# Fitting a minibinder to a DUF4258 domain

A surface that mixes positive charge with exposed hydrophobic groups poses a double problem: a binder must cover the nonpolar patches without stranding charges away from water. The DUF4258 domain-containing protein of Candidatus Curtissbacteria presented such a surface to a 90-residue minibinder. Every structure and every effect on binding described here was computed, not measured.

Target sequence: MKIVYTKHAKEMLLFRKITKHQVENTIKNPENKSSGRKGKSILFKDFGNNLLKVVISQENSTIFVITEHWIAKKRVKK

Starting binder: NEEEEEDEEIKNLSSKHKRLYYKFMDYIDYLIDEYGLDDGEPGEEVWDRIINKAWKAARKETGVKNYSDKIKRLFKRRARRTLKVRFNFQ

Modelled complex:
């Protein structure tokens, strides 16, 4: 499995202080998953203070990370 | 190519304009969440709305008011690329 980051995703890792480790853990072991349009997946994982949202697209054995950002837990309601 | 030229221009921005750029691009992702667009097919009008709202929010938050039209066009062009990848990737 190969994981490739888009230019936007790379820029936002640095700006949002998100590590590739956190993104890749979310991809491998998401706590919530939903389908987006055109083969995209929306993945979430709880890292304590915040949820991490990761948007991916998969093409064959390659996963493209489109973007990732933190979500405040008190803003995410059932 | 054009994207490589854009990359160089962003790399060479002042610290002030880099902060504006990153905050602008940051807001685009959050506006997509706010509008619930992850499973939608937004058209160009919706893209323009997202870009304009992100631009206003980023200027307000950073307090950056002194920028050229060239910088504004550069940032909006990069945002459109990001939206194309997000919504039309394949």
């Amino acid at each position: 499995m190969k994981i490739v980051y888009t230019k936007h995703a790379k820029e936002m890792l640095l700006f949002r202080k998100i590590t590739k480790h956190q993104v890749e853990n979310t991809i491998k072991n998401p706590e919530n998953k939903s389908s987006g349009r055109k083969g995209k997946s929306i993945l979430f994982k709880d890292f304590g203070n915040n949820l991490l949202k990761v948007v991916i697209s998969q093409e064959n054995s390659t996963i493209f990370v489109i973007t990732e950002h933190w979500i405040a837990k008190k803003r995410v309601k059932k | 190519n054009e994207e490589e030229e854009e990359d160089e221009e962003i790399k060479n921005l002042s610290s002030k304009h880099k902060r504006l750029y990153y905050k602008f691009m940051d807001y685009i992702d959050y506006l997509i969440d706010e509008y619930g667009l992850d499973d939608g097919e937004p058209g160009e009008e919706v893209w323009d709305r997202i870009i304009n709202k992100a631009w206003k929010a980023a200027r307000k938050e950073t307090g950056v008011k002194n920028y050229s039209d060239k910088i504004k066009r550069l940032f909006k062009r990069r945002a459109r690329r990001t939206l194309k990848v997000r919504f039309n990737f394949q």

The site spanned helical target residues, including H8, E11, F15 and R16, and strand residues, including R37, K53, V55, I66 and H69. Each mutant was built from, and compared with, the best design so far, called the incumbent. Residues belong to the binder unless marked as the target's.

## The helical face

Y21F with G40S was expected to leave the complex essentially unchanged. In helix 2, Y21 had rested against target E11 and hydrogen-bonded to it; phenylalanine, lacking the hydroxyl, kept no steady contact. Loop residue 40 lost its backbone hydrogen bond to target R37. New contacts elsewhere, including an R78 hydrogen bond to target H8, may have compensated. The starting design remained the incumbent.

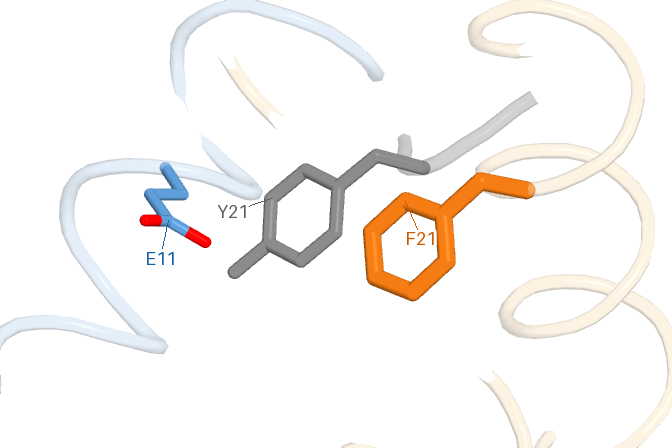
Y21F beside target E11, with the old side chain gray, the new one orange and target residues blue. Here and below, any dashes link polar atoms that lie close in one sampled model; some don't hold up in repeat predictions, and the text doesn't count them.

For M25A with T82I, the computed outcome was positive for binding. M25 in helix 2 and T82 in helix 4 had both leaned on target H8. Alanine only grazed target H8, M12 and R16, while isoleucine maintained the contact with a wholly nonpolar side chain. Less crowding or a better cover for the histidine ring could explain the gain, but neither mutation was tested alone. This mutant became the incumbent.

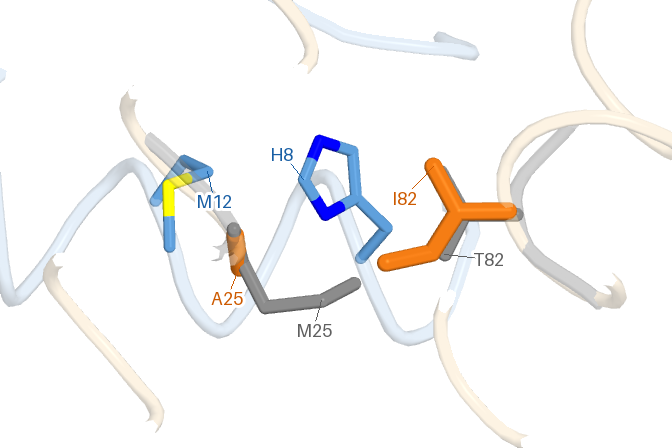
M25A and T82I with target H8 and M12.

Given Y22W and Q90E, the binder was predicted to bind less strongly. Tryptophan retained the tyrosine's contacts with target E11 and F15 and added target M12, while the terminal residue lost a glancing contact with target E59. The salt bridge from E3 to target K7 also disappeared. Reaching more target residues did not ensure a better fit, and the mutant was discarded.

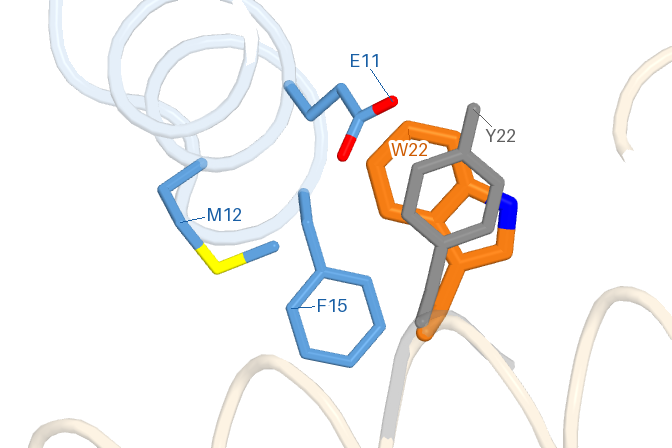
Y22W with target E11, M12 and F15.

## The sheet and the region around target F15

S15P with R86F was expected to leave the complex about as stable. Position 15 lay off the interface before and after. In helix 4, R86 had covered target V55 and I66 but brought its charge near target K53. Phenylalanine removed that repulsion, kept the backbone hydrogen bond to target K40, and extended the packing to target K40 and T67. Proline, which often disturbs helices, may have masked a benefit. Neither mutation was retained.

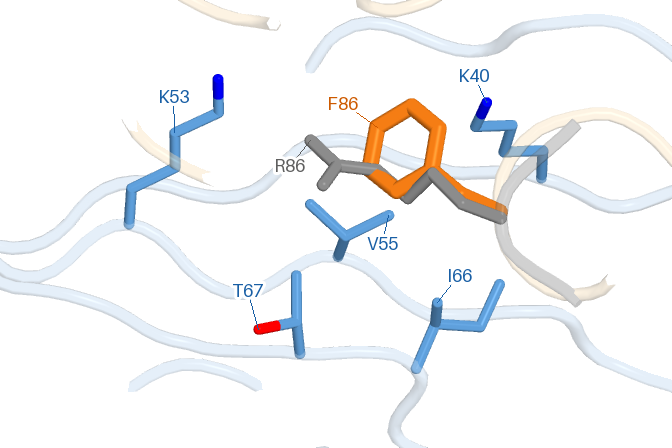
R86F with target K40, K53, V55, I66 and T67.

The computed outcome of E3D, Y22I, K23E and Y30F was strongly negative for binding. The shorter D3 lost the salt bridge to target K7. I22 touched target F15 but no longer target E11, and E23 lost the lysine's contact with target F15. F30 exchanged packing on target H69 and a hydrogen bond to the target W70 backbone for contact with target R75. With losses so widespread, no single mutation could be blamed, and the incumbent stood.

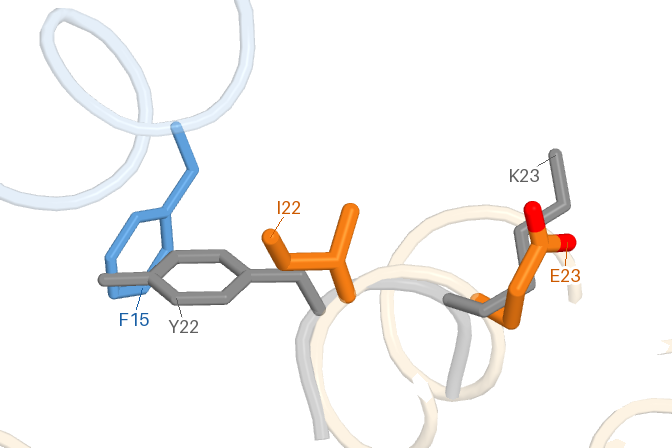
Y22I and K23E near target F15, with the old binder laid onto the new pose.

With K23Y, D33S, R86F and F89V, the binder was predicted to bind more strongly. Y23 placed an aromatic ring against target F15, where lysine had offered a flexible chain. S33 replaced a salt bridge to target K53 with a hydrogen bond and released target H69. F86 covered target V55, I66 and T67 without arginine's repulsion, while V89 gave up contacts with target S57, F64 and I66. In the loop, D39 gained a backbone hydrogen bond to target R37. The new aromatic rings were plausible contributors, although the earlier mutant containing R86F had only tied. All four mutations entered the incumbent.

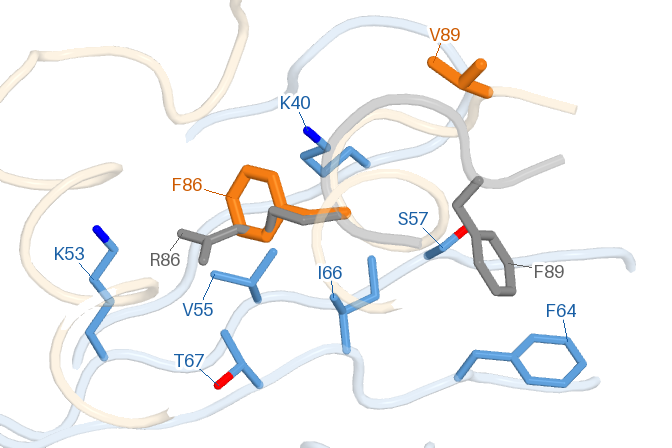
R86F and F89V with target K40, K53, V55, S57, F64, I66 and T67.

## The central contacts

A25E, D29T, D38N and D39I were expected to weaken the complex greatly. No reliable bound arrangement emerged, so only the old contacts could be interpreted. D29 had formed a salt bridge with target R16 and hydrogen bonds with target H8 and T67. Loop residues D38 and D39 had paired with target K53 and R37, respectively. Neutralizing these aspartates probably removed important charge pairing, and glutamate may have crowded the space at A25. The mutant was dropped.

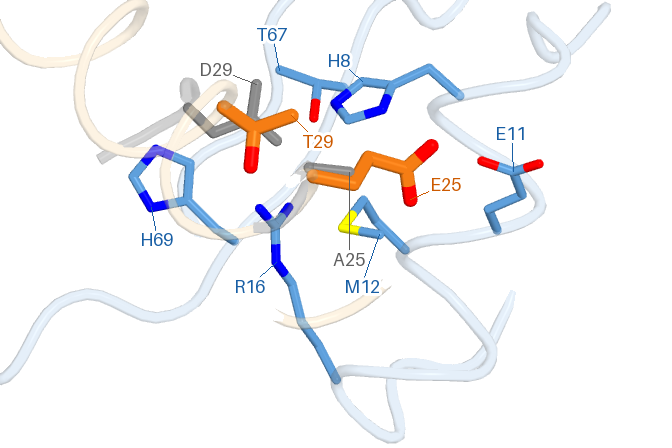
D29T and A25E near target H8, R16 and T67, with the mutant laid onto the earlier design's pose.

For Y30D, E41L, I82V and F86L, the computed outcome was also strongly negative, again without a trustworthy placement of the binder. Y30 had lain against target H69, E41 against target R37, I82 against target H8, and F86 across the target sheet. Shrinking three of these side chains together may have left too little nonpolar contact. The incumbent was kept.

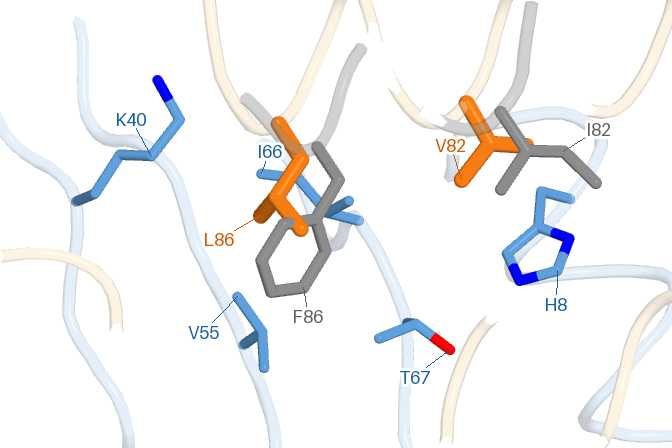
F86L and I82V with target H8, K40, V55, I66 and T67.

Carrying Y22F, D26E, E41S and F86A, the binder was predicted to bind far less strongly. It shifted on the target. F22 kept target F15 but lost target E11, and S41 lost target R37. The longer E26 preserved the salt bridge to target R16 but gave up the backbone hydrogen bond, reaching target H69 instead of F15. A86 merely brushed target K40 and I66, suggesting that a methyl group could not replace the ring. None was carried forward.

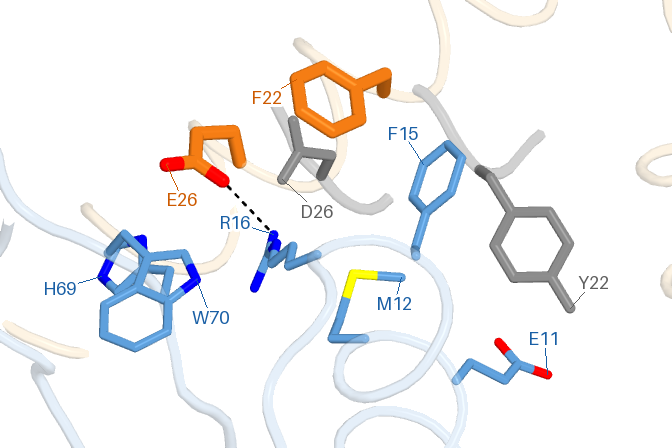
D26E and Y22F with target E11, F15, R16 and H69.

D26R, Y30I, G40Q and I82H were expected to weaken the complex severely. The model gave no dependable bound structure. Arginine replaced an acidic partner of target R16 with a like charge, a plausible source of repulsion. The other mutations removed the tyrosine beside target H69, enlarged a glycine near target R37, and put a polar ring where isoleucine had met target H8. Their effects could not be separated, and the incumbent remained.

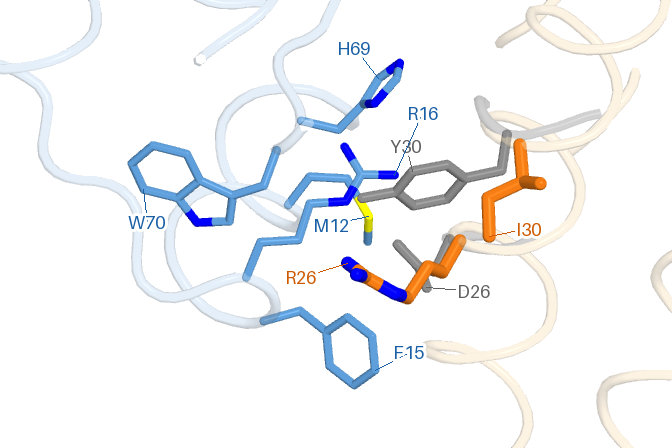
D26R and Y30I near target F15, R16, H69 and W70, with the mutant laid onto the earlier design's pose.

## The rim and the binder's loops

The computed outcome of H17A, Y21F, I82V and N88D was negative for binding. Position 17 had no steady contact in either form. F21 still touched target E11 but could not hydrogen-bond to it, and V82 met target H8 with one carbon fewer. D88 added a salt bridge to its contact with target K38, yet this did not rescue the mutant. Because Y21F had appeared in an earlier tie, the missing hydroxyl was an uncertain explanation. The mutant was rejected.

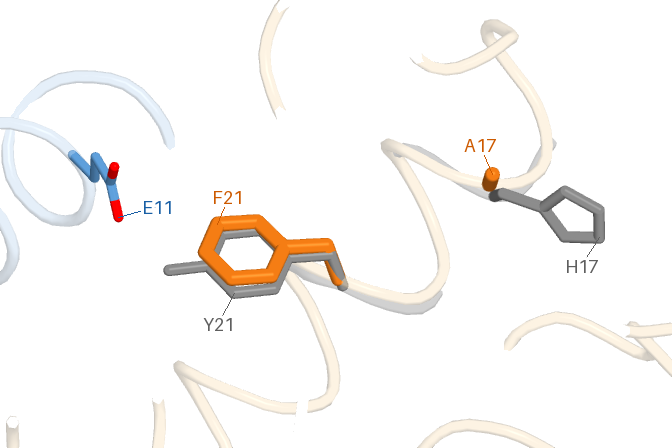
Y21F and H17A, shown with target E11.

With E3D, Y23E, G40R and E41D, the binder was predicted to bind less strongly. Position 3 lost its faint contact with target K7, and E23 touched target F15 without an aromatic ring. Neither R40 nor D41 held target R37, and neighboring D39 lost its hydrogen bonds to that residue and its contact with target G36. An added positive charge may have unsettled this acidic loop. The incumbent stood.

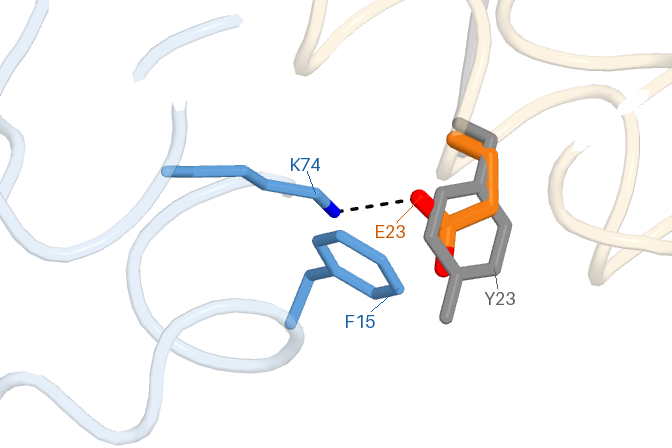
Y23E with target F15 and K74.

V85T with N88G was expected to weaken the complex greatly. At position 85 in helix 4, light contacts with target T6 and I66 became light contacts with target K40 and I66. Glycine lost the asparagine's packing against target K38, and D39 lost its salt bridge and backbone hydrogen bond to target R37. The direct changes seemed small for such a penalty, which may have arisen through the loop. Both mutations were discarded.

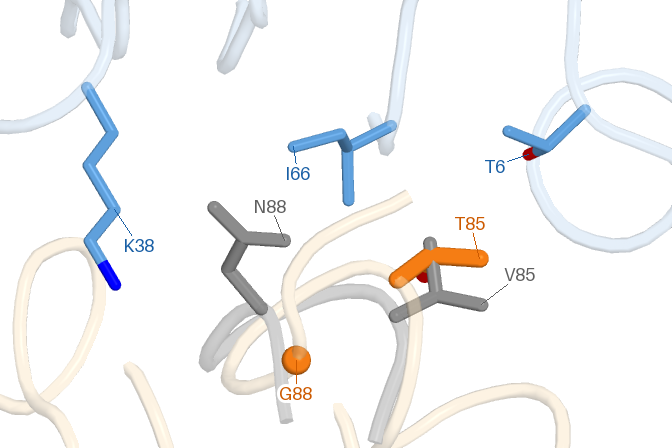
V85T and N88G with target T6, K38 and I66.

## The strand at target H69 and W70

For Y30K with G40A, the computed outcome was flat. Lysine lost the tyrosine's packing on target H69 and its hydrogen bond to the target W70 backbone. A40, like glycine, only skimmed target R37, while V85 settled against target I66. The tyrosine's contacts therefore appeared dispensable in this setting, but the tie left the incumbent in place.

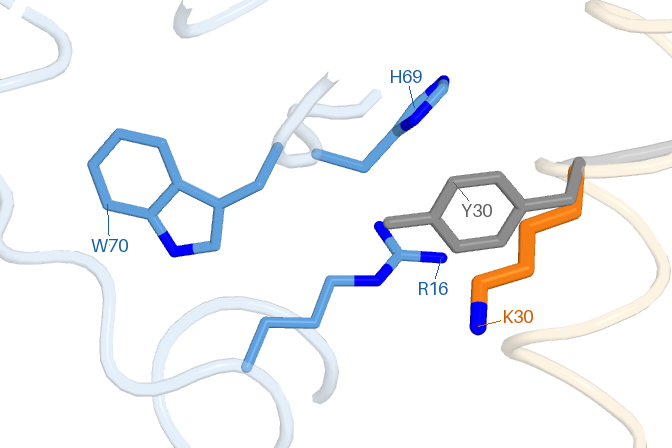
Y30K with target R16, H69 and W70.

Given Y23K and Y30K, the binder was predicted to bind far less strongly. K30 again made no steady contact. K23 still touched target F15, but D39 lost its hydrogen bonds to target R37 and its contact with target G36. Comparison with the preceding mutant suggested that the ring at position 23 mattered, or that two added lysines were too many near a basic surface. The mutant was set aside.

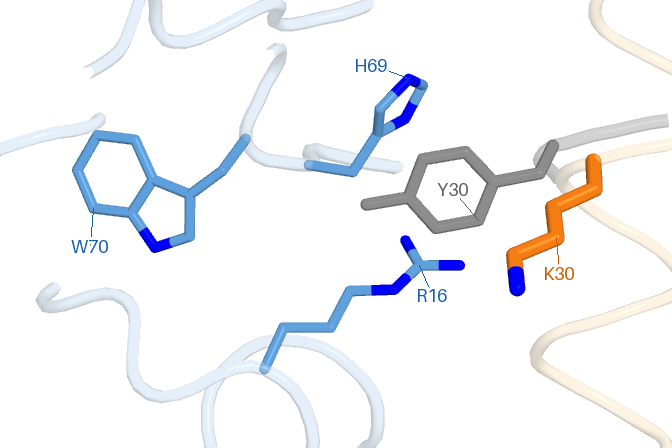
Y30K, from the mutant also carrying Y23K, with target R16, H69 and W70.

Y30K, E34D, K56R and N88G were expected to weaken the complex sharply. K30 was again disengaged, and positions 34 and 56 stayed off the interface. G88 traded packing on target K38 for a backbone hydrogen bond. Elsewhere, D39 lost its salt bridge to target R37, D26 its backbone hydrogen bond to target R16, and F86 its contact with target T67. Both mutants containing N88G had thus fared badly, implicating that mutation without isolating it. The incumbent was retained.

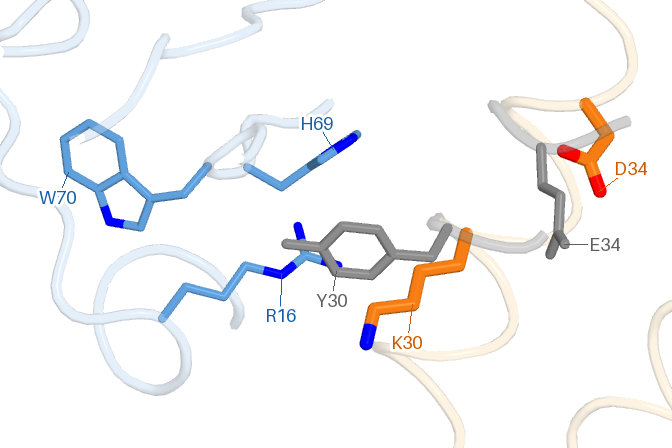
Y30K and E34D with target R16, H69 and W70.

The computed outcome of Y30K with E41D was flat for binding. K30 lacked the tyrosine's contacts, and the shorter D41 scarcely reached target R37. D39 lost a backbone hydrogen bond to target R37 but kept the salt bridge, while F86 gained contact with target K40. This reinforced the inference that position 30 could tolerate lysine. The incumbent was unchanged.

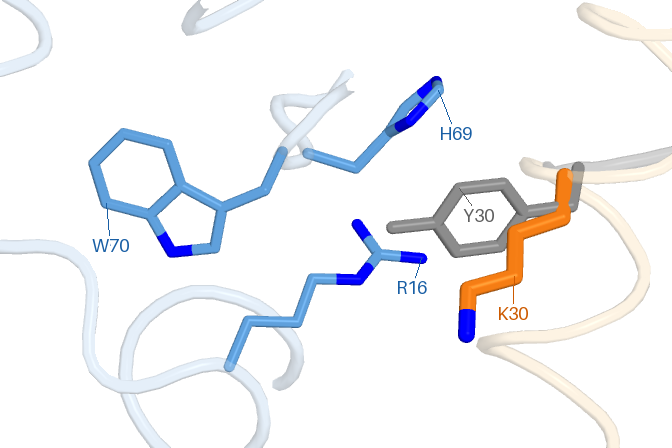
Y30K, from the mutant also carrying E41D, with target R16, H69 and W70.

## The assembled interface

The best design carried M25A, T82I, K23Y, D33S, R86F and F89V. It was predicted to bind far better than the starting binder, with a confidently modelled interface.

Final binder: NEEEEEDEEIKNLSSKHKRLYYYFADYIDYLISEYGLDDGEPGEEVWDRIINKAWKAARKETGVKNYSDKIKRLFKRRARRILKVFFNVQ

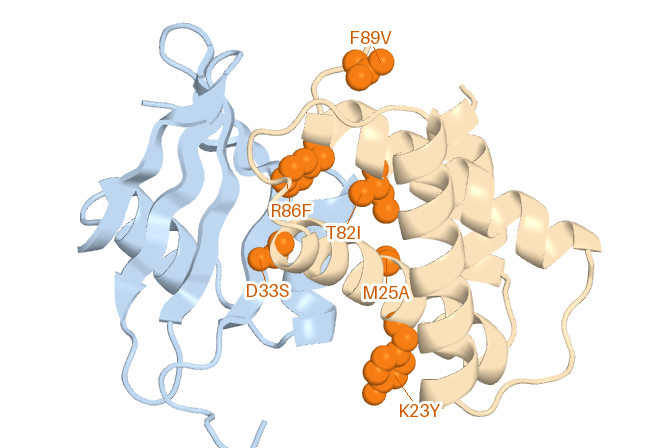
The whole final complex, with the target pale blue, the binder pale orange and side chains that differ from the start as orange spheres.

## What this target wants from a binder

The predictions favored acidic side chains facing the target's positive charges: D26 and D29 at target R16, D38 at target K53, and D39 at target R37. Around them, they favored Y22 and Y23 against target F15, a small residue at 25 with isoleucine at 82 beside target H8, and F86 over target V55, I66 and T67. Y21 and R78 supplied polar partners for target E11, S33 hydrogen-bonded to target K53, and N88 rested on target K38. Position 30 appeared more permissive, though no replacement came with a gain.

The predictions disfavored mutants that neutralized or reversed the central acidic charges, shrank F86, replaced Y22, put a charged residue at 23, or placed glycine at 88. Because mutations always came in groups, these preferences remain inferences. Overall, the modelled site favored well-placed carboxylates alongside nonpolar cover for its exposed rings and strands.